Researcher: The target is a bacterial copper-binding protein of the cupredoxin family, with this sequence: MPRTRRALAALALFAALAWLTPAAQAGDTAITIDNFSFTPARVTVPAGTHVVWTNRDDIPHTVTSDDKPRTLKSSPLDTGDQYSMTFDKPGTYAYFCSLHPHMQGTVVVQ

The starting minibinder is: ELEDKYSPKMQKSMEKLEEAMYEFMEFVRSGGKNEASGFDKQDEEELKETRELFKKYYKKFKDPEVKEEFEKFFNQ

The two are predicted to dock like this:
């Protein structure tokens, strides 16, 4: 029985350490559009993650990728509107607001 | 007095919007699409959409010189 107790204790410790990484970030990933910025500007997620942008500015913004053809292309998002995408393929997805090309963000899918 | 001040947050938003609209106008006026060798139909679509969004907001500016300049640009 001592072997099983040590294994359980090790699993509990790893579960606590693993919890620091995946559970807080494993659900939908939220990106806030506020003050002419994407927050967080760079996010790293596992493949299969559903990412949701919410516009909290009092003017519209877009989520528009620079690839061709575009992977991300929202319509104009009014205040409170959302855009979402599930990222199934690993890769780096750079995007911007088409009204404000200086507003840039990145989703890194692993 | 009722067209009054925007809140501080809204005032900052309007200032950033004004700056963005001036940058957009400068890009169009300087012939930016003539100099952009990679400018394609996807880029034209973005400019068209951006123009329509800015056109929706220029009426909210209170400075009459700013408002008139944008009105001239969008109505040409």
């Amino acid at each position: 029985m001592p072997r099983t107790r040590r294994a359980l204790a090790a699993l509990a410790l790893f579960a606590a350490l693993a919890w620091l990484t995946p559970a807080a970030q494993a659900g939908d990933t939220a990106i806030t559009i506020d003050n002419f910025s994407f927050t967080p500007a760079r996010v790293t997620v596992p493949a299969g993650t559903h990412v949701v942008w919410t516009n909290r500015d009092d003017i519209p913004h877009t989520v528009t990728s620079d690839d061709k053809p575009r992977t991300l292309k929202s319509s104009p998002l009014d205040t409170g509107d959302q855009y979402s995408m599930t990222f199934d393929k690993p890769g780096t997805y750079a995007y911007f607001c088409s009204l404000h090309p200086h507003m840039q963000g990145t989703v890194v899918v692993q | 007095e009722l067209e009054d001040k925007y809140s501080p947050k809204m005032q900052k938003s309007m200032e950033k919007l004004e700056e963005a609209m001036y940058e957009f106008m400068e890009f169009v006026r300087s012939g930016g699409k003539n100099e952009a060798s990679g400018f394609d139909k996807q880029d034209e679509e973005e400019l068209k959409e951006t123009r329509e969004l800015f056109k929706k907001y220029y009426k909210k500016f209170k400075d009459p010189e700013v408002k008139e300049e944008f009105e001239k640009f969008f109505n040409q």

Modeller: All the structures and binding outcomes we discuss come from computation rather than experiment.

Researcher: Round 1 makes Q42Y+L53R, in the binder's loop and second helix respectively. What happens?

Modeller: Predicted binding is stronger, and this becomes the working design. Binder Gln42 lies against target Lys68 and Arg70 and hydrogen-bonds to the Asp67 backbone. Tyrosine instead rests on target Phe96 and Ser98, bonding to the latter's backbone. Binder Arg53 keeps leucine's contacts with target Pro76 and Leu99, as its long aliphatic stem allows, and adds a hydrogen bond to Ser98. Binder Phe39 also meets target Pro101, while binder Asp40 loses its salt bridge to Lys68. Either substitution could account for the gain.

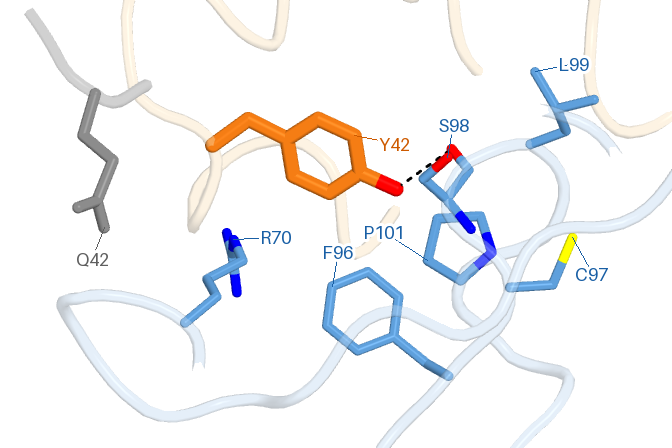
Q42Y near target Phe96 and Ser98, with the old binder overlaid on the new pose, the old side chain gray, the new one orange and target residues blue. Only one of the repeated predictions is pictured each time, with dashes for its possible hydrogen bonds; the text follows the consensus of the predictions, so the two can differ.

Researcher: Round 2 tries Y42W+E46D, again in the loop and second helix.

Modeller: Predicted binding is much weaker. The variant cannot be placed reliably, so its contacts are unknown. Tryptophan may not fit where binder Tyr42 meets target Phe96 and Ser98, and aspartate may be too short to keep binder Glu46's salt bridge to target Arg70.

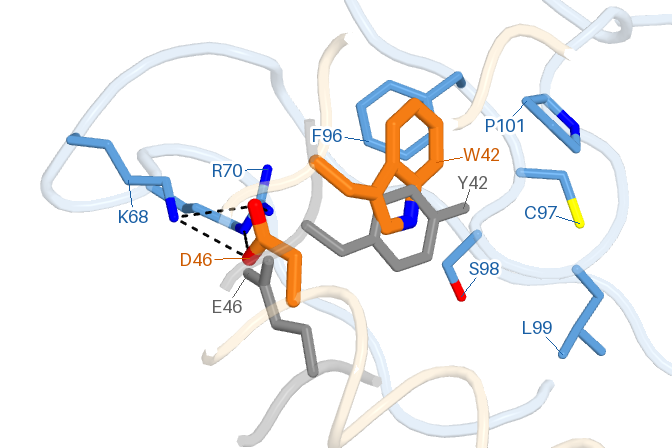
Y42W+E46D with target Arg70, Phe96 and Ser98.

Researcher: What about L17Q, in the first helix, for round 3?

Modeller: It gives much stronger predicted binding and joins the working design. Binder Leu17 only grazes target Phe36, Ile59 and His100, whereas glutamine hydrogen-bonds to His100. Along the same helix, binder Lys9 gains a salt bridge to target Asp58, and binder Lys16 a hydrogen bond to target Asn35, though the bond from binder Arg53 to target Ser98 disappears. An amide with a polar partner seems to suit this spot better than a loosely fitted hydrophobic group.

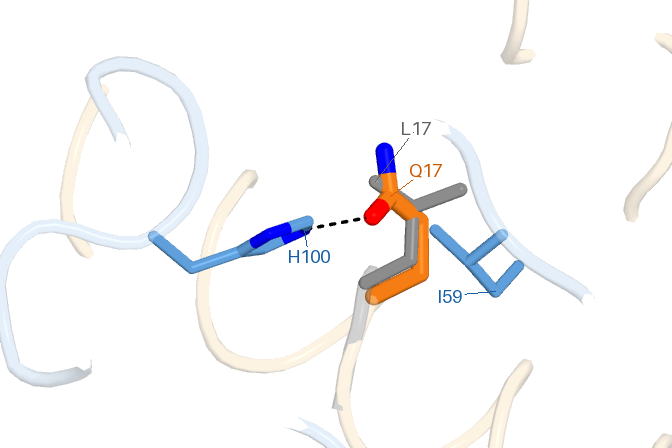
L17Q beside target Ile59 and His100.

Researcher: Round 4 changes the second helix with E49M+Y57F.

Modeller: The pair weakens predicted binding. Uncharged methionine cannot replace binder Glu49's salt bridge to target Lys73 and finds no lasting contact. Binder Tyr57 touches target Ile59 and Pro60, but phenylalanine keeps only Ile59. Binder Lys9 also loses its bridge to target Asp58. The lost charge pairing is a plausible cause, though neither substitution is tested alone.

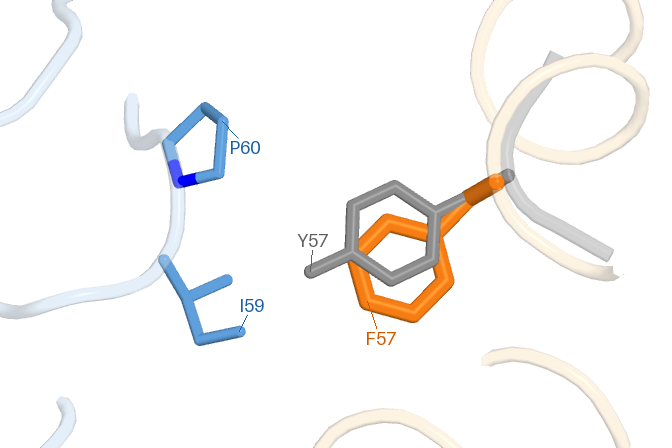
Y57F beside target Ile59 and Pro60.

Researcher: How does R53V+F54I, on that same helix, fare in round 5?

Modeller: Predicted binding comes out far weaker. Binder Arg53 covers target Pro76 and Leu99, while valine reaches only Leu99. Binder Phe54 also leans on Leu99, but isoleucine makes no consistent contact. Further away, binder Lys9 and Lys41 lose their links to target Asp58 and Arg70 respectively. These smaller, branched side chains probably lack the reach to cover the hydrophobic patch.

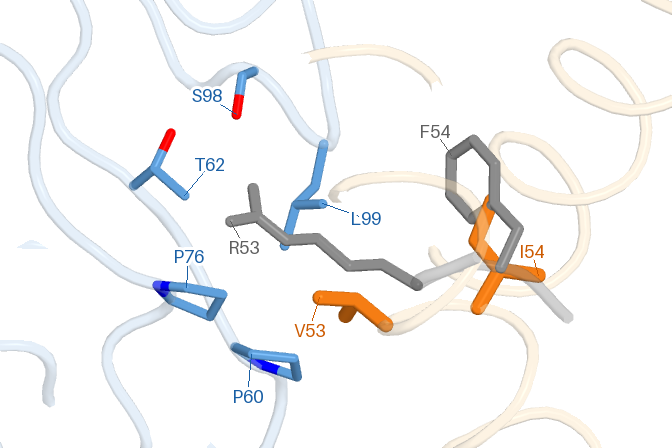
R53V+F54I with target Pro60, Pro76 and Leu99.

Researcher: Round 6 has a substitution in each helix, K9E+E49Q.

Modeller: The result is much weaker predicted binding. Binder Lys9 forms salt bridges with target Asp34, Asp57 and Asp58. Glutamate, which that acidic cluster should repel, holds no contact. Neutral Gln49 likewise gives up the binder's bridge to target Lys73, and binder Ser13 loses its hydrogen bond to target Asp58. Both substitutions remove a complementary charge, so both may contribute.

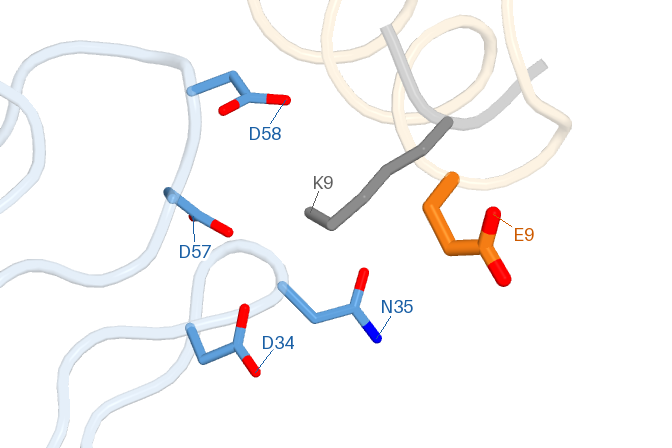
K9E with target Asp34, Asp57 and Asp58.

Researcher: And round 7, with S13Y+K41E in the first helix and loop?

Modeller: Binding is predicted to be far weaker, and no dependable arrangement of the complex emerges. In the working design, binder Ser13 sits against target Phe36 and Ile59 and bonds to Asp58. Binder Lys41 has a salt bridge to target Asp66 and a backbone hydrogen bond with Arg70. Tyrosine might crowd the first site, and glutamate might be repelled at the second.

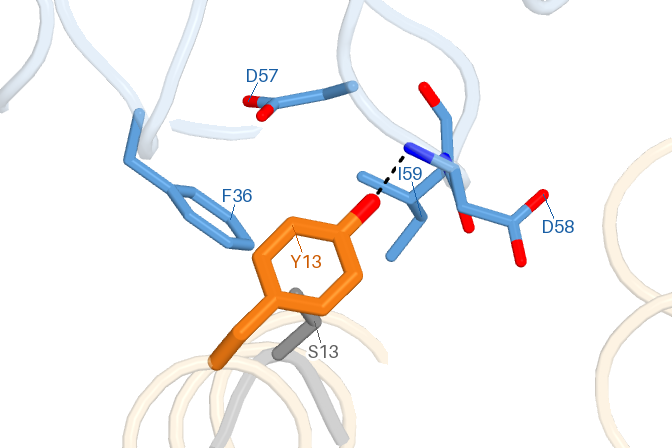
S13Y with target Phe36, Asp58 and Ile59.

Researcher: Round 8 is a single substitution in the second helix, T50K.

Modeller: Predicted binding is much weaker. Binder Thr50 only brushes target Ser98, and the variant's placement is uncertain, so the contacts do not explain the loss. A long, positive side chain may be unwelcome near target Lys73, but that is conjecture.

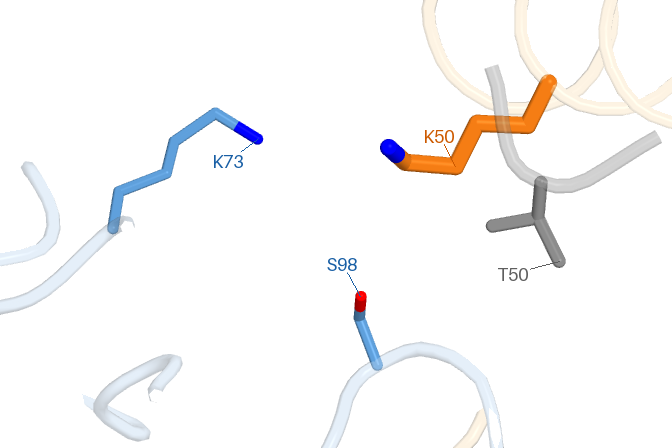
T50K near target Lys73 and Ser98, with the variant overlaid on the earlier design's pose.

Researcher: What does S13F do by itself in round 9?

Modeller: It makes predicted binding far weaker, leaving no trustworthy pose. Phenylalanine removes the hydroxyl that binder Ser13 offers target Asp58 and puts a large ring where serine already touches target Phe36 and Ile59. This first-helix position is sensitive on its own, perhaps to both bulk and lost polarity.

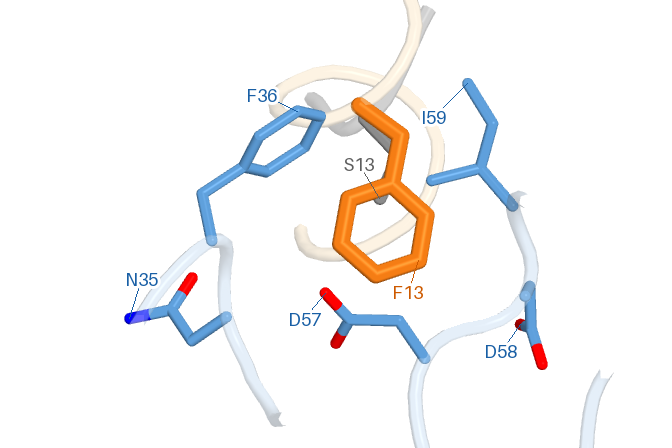
S13F among target Asn35, Phe36, Asp58 and Ile59.

Researcher: Round 10 stays on the first helix with M10A+K16M.

Modeller: Here too, predicted binding is much weaker. Binder Met10 lies across target Asp58 and Ile59, while alanine scarcely reaches Asp58. Methionine at binder position 16 keeps lysine's contact with target Phe36 but lacks its hydrogen bond to Asn35. The bridge from binder Lys9 to target Asp58 goes as well. Lost packing and lost polar contacts could each matter.

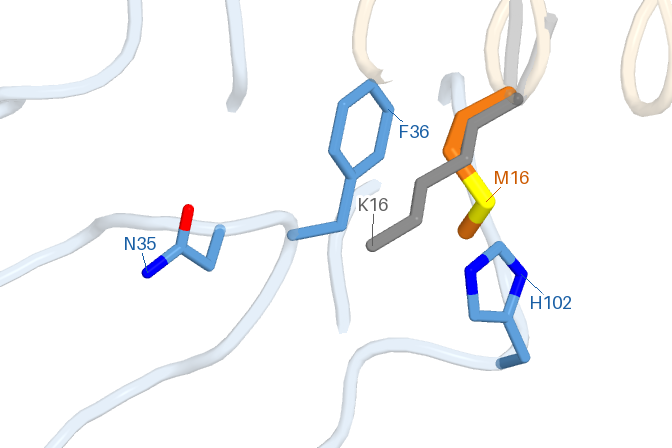
K16M near target Asn35, Phe36 and His102.

Researcher: What if those positions become acidic, with M10E+K16E in round 11?

Modeller: Far weaker binding is predicted. Binder Glu10 loses methionine's contacts, and Glu16 touches target Phe36 without bonding to Asn35. Binder Glu23 picks up target His102, but binder Lys9 and Glu49 lose their bridges to target Asp58 and Lys73 respectively. Extra negative charge probably suits this helix poorly, since it faces the target's aspartates.

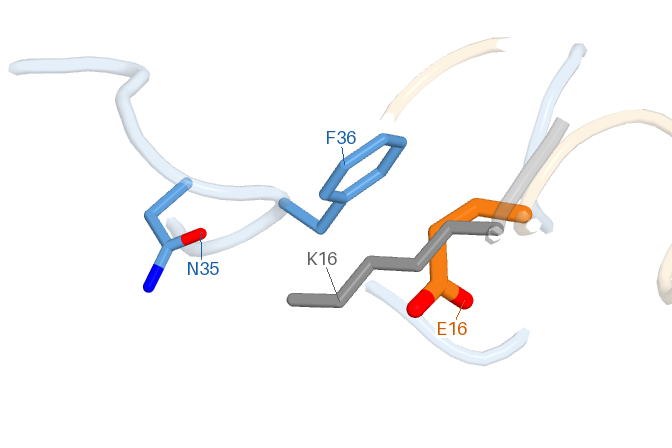
K16E beside target Asn35 and Phe36.

Researcher: Round 12 brings S13H+K16V, also in the first helix.

Modeller: Predicted binding is weaker. Binder His13 keeps serine's contact with target Phe36 and its bond to Asp58, adding a bond to Asn35 but leaving Ile59. Binder Val16 retains only the Phe36 contact. Meanwhile, binder Lys9 loses its bridges to target Asp57 and Asp58, so histidine's new bond may not repay the disruption around it.

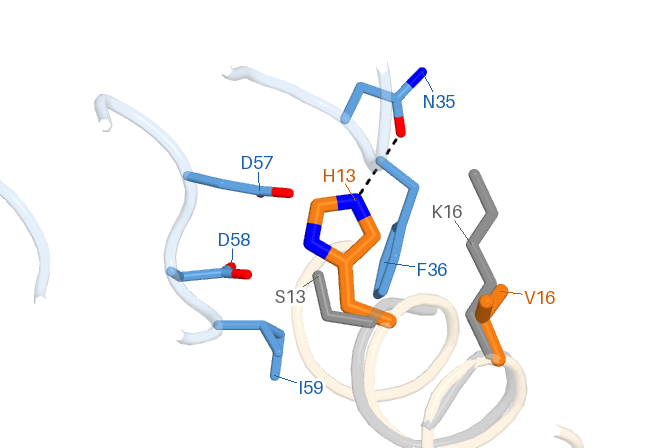
S13H+K16V with target Asn35, Phe36 and Asp58.

Researcher: How does S13Y+K16V compare in round 13?

Modeller: Against the working design, predicted binding is much weaker. Binder Tyr13 lies against target Phe36, Asp57 and Asp58, and bonds to Asp57 where serine bonds to Asp58. Binder Val16 again touches only Phe36, and Lys9 loses the same bridges. Since only position 13 differs from round 12, tyrosine appears less well tolerated than histidine, plausibly because it is larger.

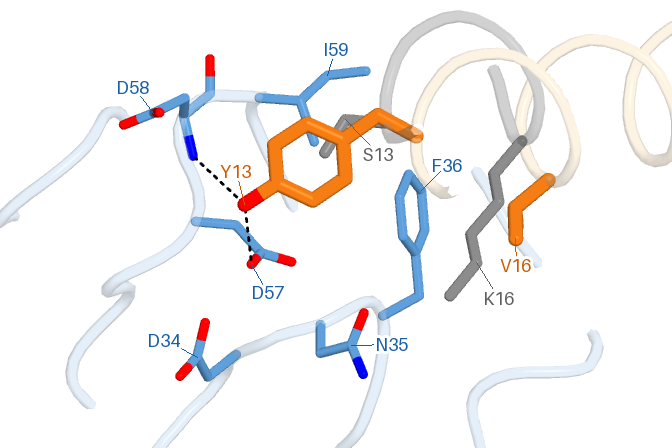
S13Y+K16V with target Phe36, Asp57 and Asp58.

Researcher: Round 14 is Q17K+G38M, in the first helix and loop.

Modeller: That leaves predicted binding far weaker, with a pose too uncertain to read. Lysine replaces the neutral amide that binder Gln17 presents to target His100. Binder Gly38 just skims target Pro101, and methionine could crowd it or restrict the loop's shape. The two effects cannot be separated.

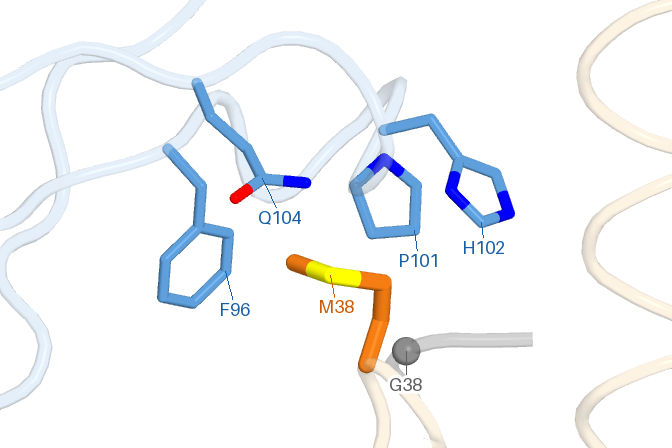
G38M near target Phe96, Pro101 and His102.

Researcher: What comes of K9R+T50Q, one in each helix, in round 15?

Modeller: Much weaker predicted binding follows. Binder Arg9 preserves lysine's bridges to target Asp34, Asp57 and Asp58 and also presses against Asp58. Binder Gln50 trades threonine's faint contact with target Ser98 for packing against Leu99, and binder Arg53 regains its bond to Ser98. These contacts look favorable and do not account for the result.

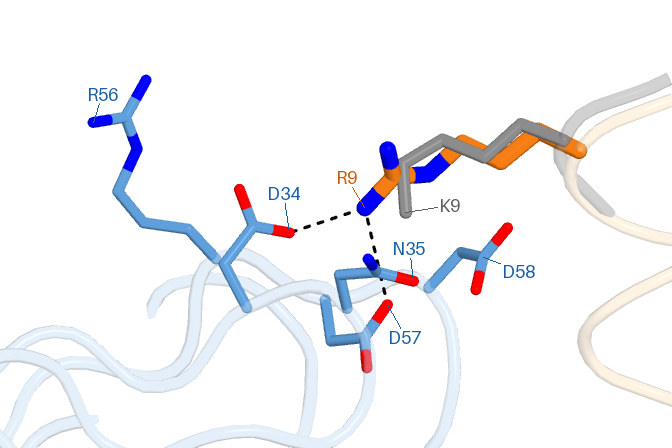
K9R with target Asp34, Asp57 and Asp58.

Researcher: Round 16 puts F54Y+Y57M in the second helix.

Modeller: Predicted binding is stronger, and both substitutions enter the working design. Binder Tyr54 keeps phenylalanine's packing against target Leu99 and adds a hydrogen bond to that residue's backbone. Binder Met57 only skims target Ile59 and Pro60, where tyrosine sits more closely. Binder Gln17 settles against target His100, while binder Lys9 loses its bridge to target Asp58 and Lys16 its bond to target Asn35. The new hydroxyl is an appealing explanation, since it adds a polar anchor while keeping the ring, but no variant isolates it.

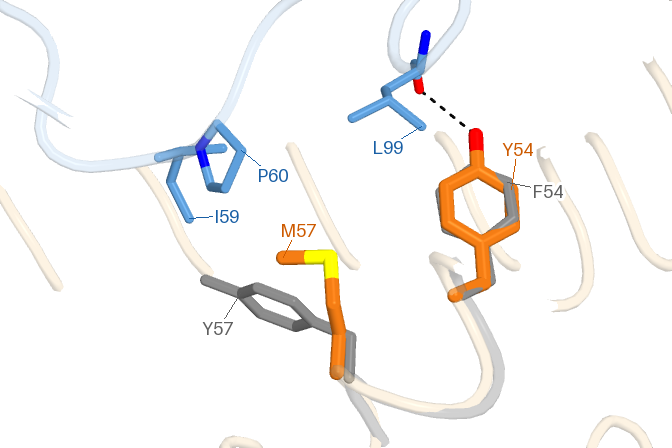
F54Y+Y57M with target Ile59, Pro60 and Leu99.

Researcher: And K16F+E23F, in the first helix, for round 17?

Modeller: Relative to the new working design, predicted binding is far weaker. Binder Phe16 keeps lysine's contact with target Phe36 and adds His102, but Phe23 loses glutamate's hydrogen bond to His102 and finds no stable partner. Elsewhere, binder Met10 shifts from target Asp58 to Ile59, and binder Lys12 and Lys41 gain packing. Binder Ser13 loses its bond to target Asp58, and Gln17 its packing against target His100. The added contacts apparently cannot make up for the disturbed polar ones.

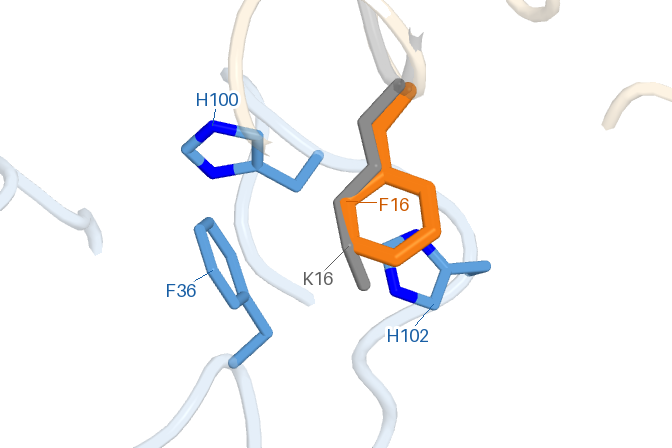
K16F near target Phe36, His100 and His102, with the old binder overlaid on the new pose.

Researcher: Round 18 tries M10K, on the same helix.

Modeller: Predicted binding is essentially unchanged, so the working design keeps Met10. Lysine rests against target Asp58 as methionine does and adds a hydrogen bond to its backbone, with no evident benefit. A long side chain without negative charge may be enough here.

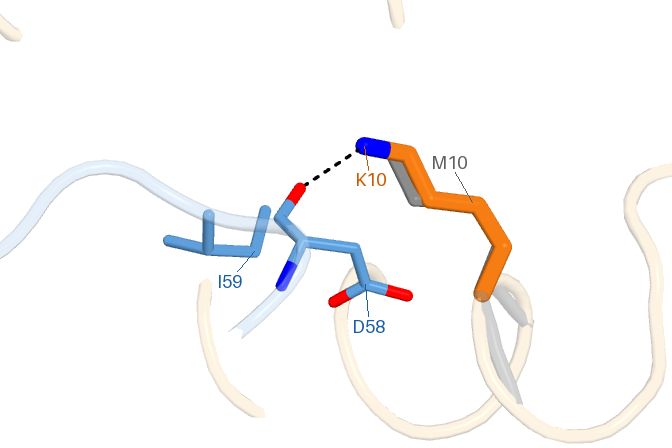
M10K beside target Asp58 and Ile59.

Researcher: Which design is best overall?

Modeller: The working design from round 16, carrying L17Q+Q42Y+L53R+F54Y+Y57M. Its predicted binding is much stronger than the starting design's, and its interface is modelled with confidence.

Its sequence is: ELEDKYSPKMQKSMEKQEEAMYEFMEFVRSGGKNEASGFDKYDEEELKETRERYKKMYKKFKDPEVKEEFEKFFNQ

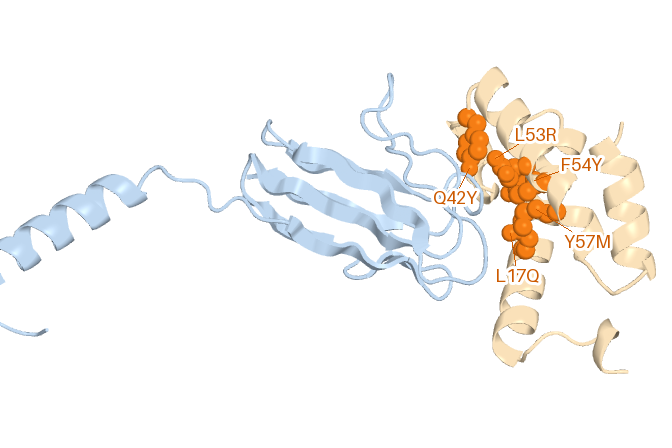
The whole final complex, with the target pale blue, the binder pale orange and side chains that differ from the start shown as orange spheres.

Researcher: So what does this target want from a binder?

Modeller: On the binder's first helix, the predictions favor Lys9 facing the acidic cluster around target Asp34 and Asp57, methionine or lysine at position 10 against target Asp58, and a small, polar Ser13. Binder Lys16 rests on target Phe36, and binder Glu23 bonds to target His102. The clearest single gain is binder Gln17, a neutral hydrogen-bonding partner for target His100.

In the loop and second helix, they favor side chains that combine packing with a polar tip: binder Tyr42 at target Phe96 and Ser98, and binder Arg53 and Tyr54 around target Leu99. Binder Lys41, Glu46 and Glu49 complement target Asp66, Arg70 and Lys73 respectively. Much of this rests on paired substitutions, so individual preferences are tentative.

The predictions most directly disfavor a bulky ring at binder position 13 and lysine at 50. Paired substitutions also argue against acidic residues at 9, 10 and 16, smaller side chains at 53 and 54, and trading polar partners for hydrophobic bulk.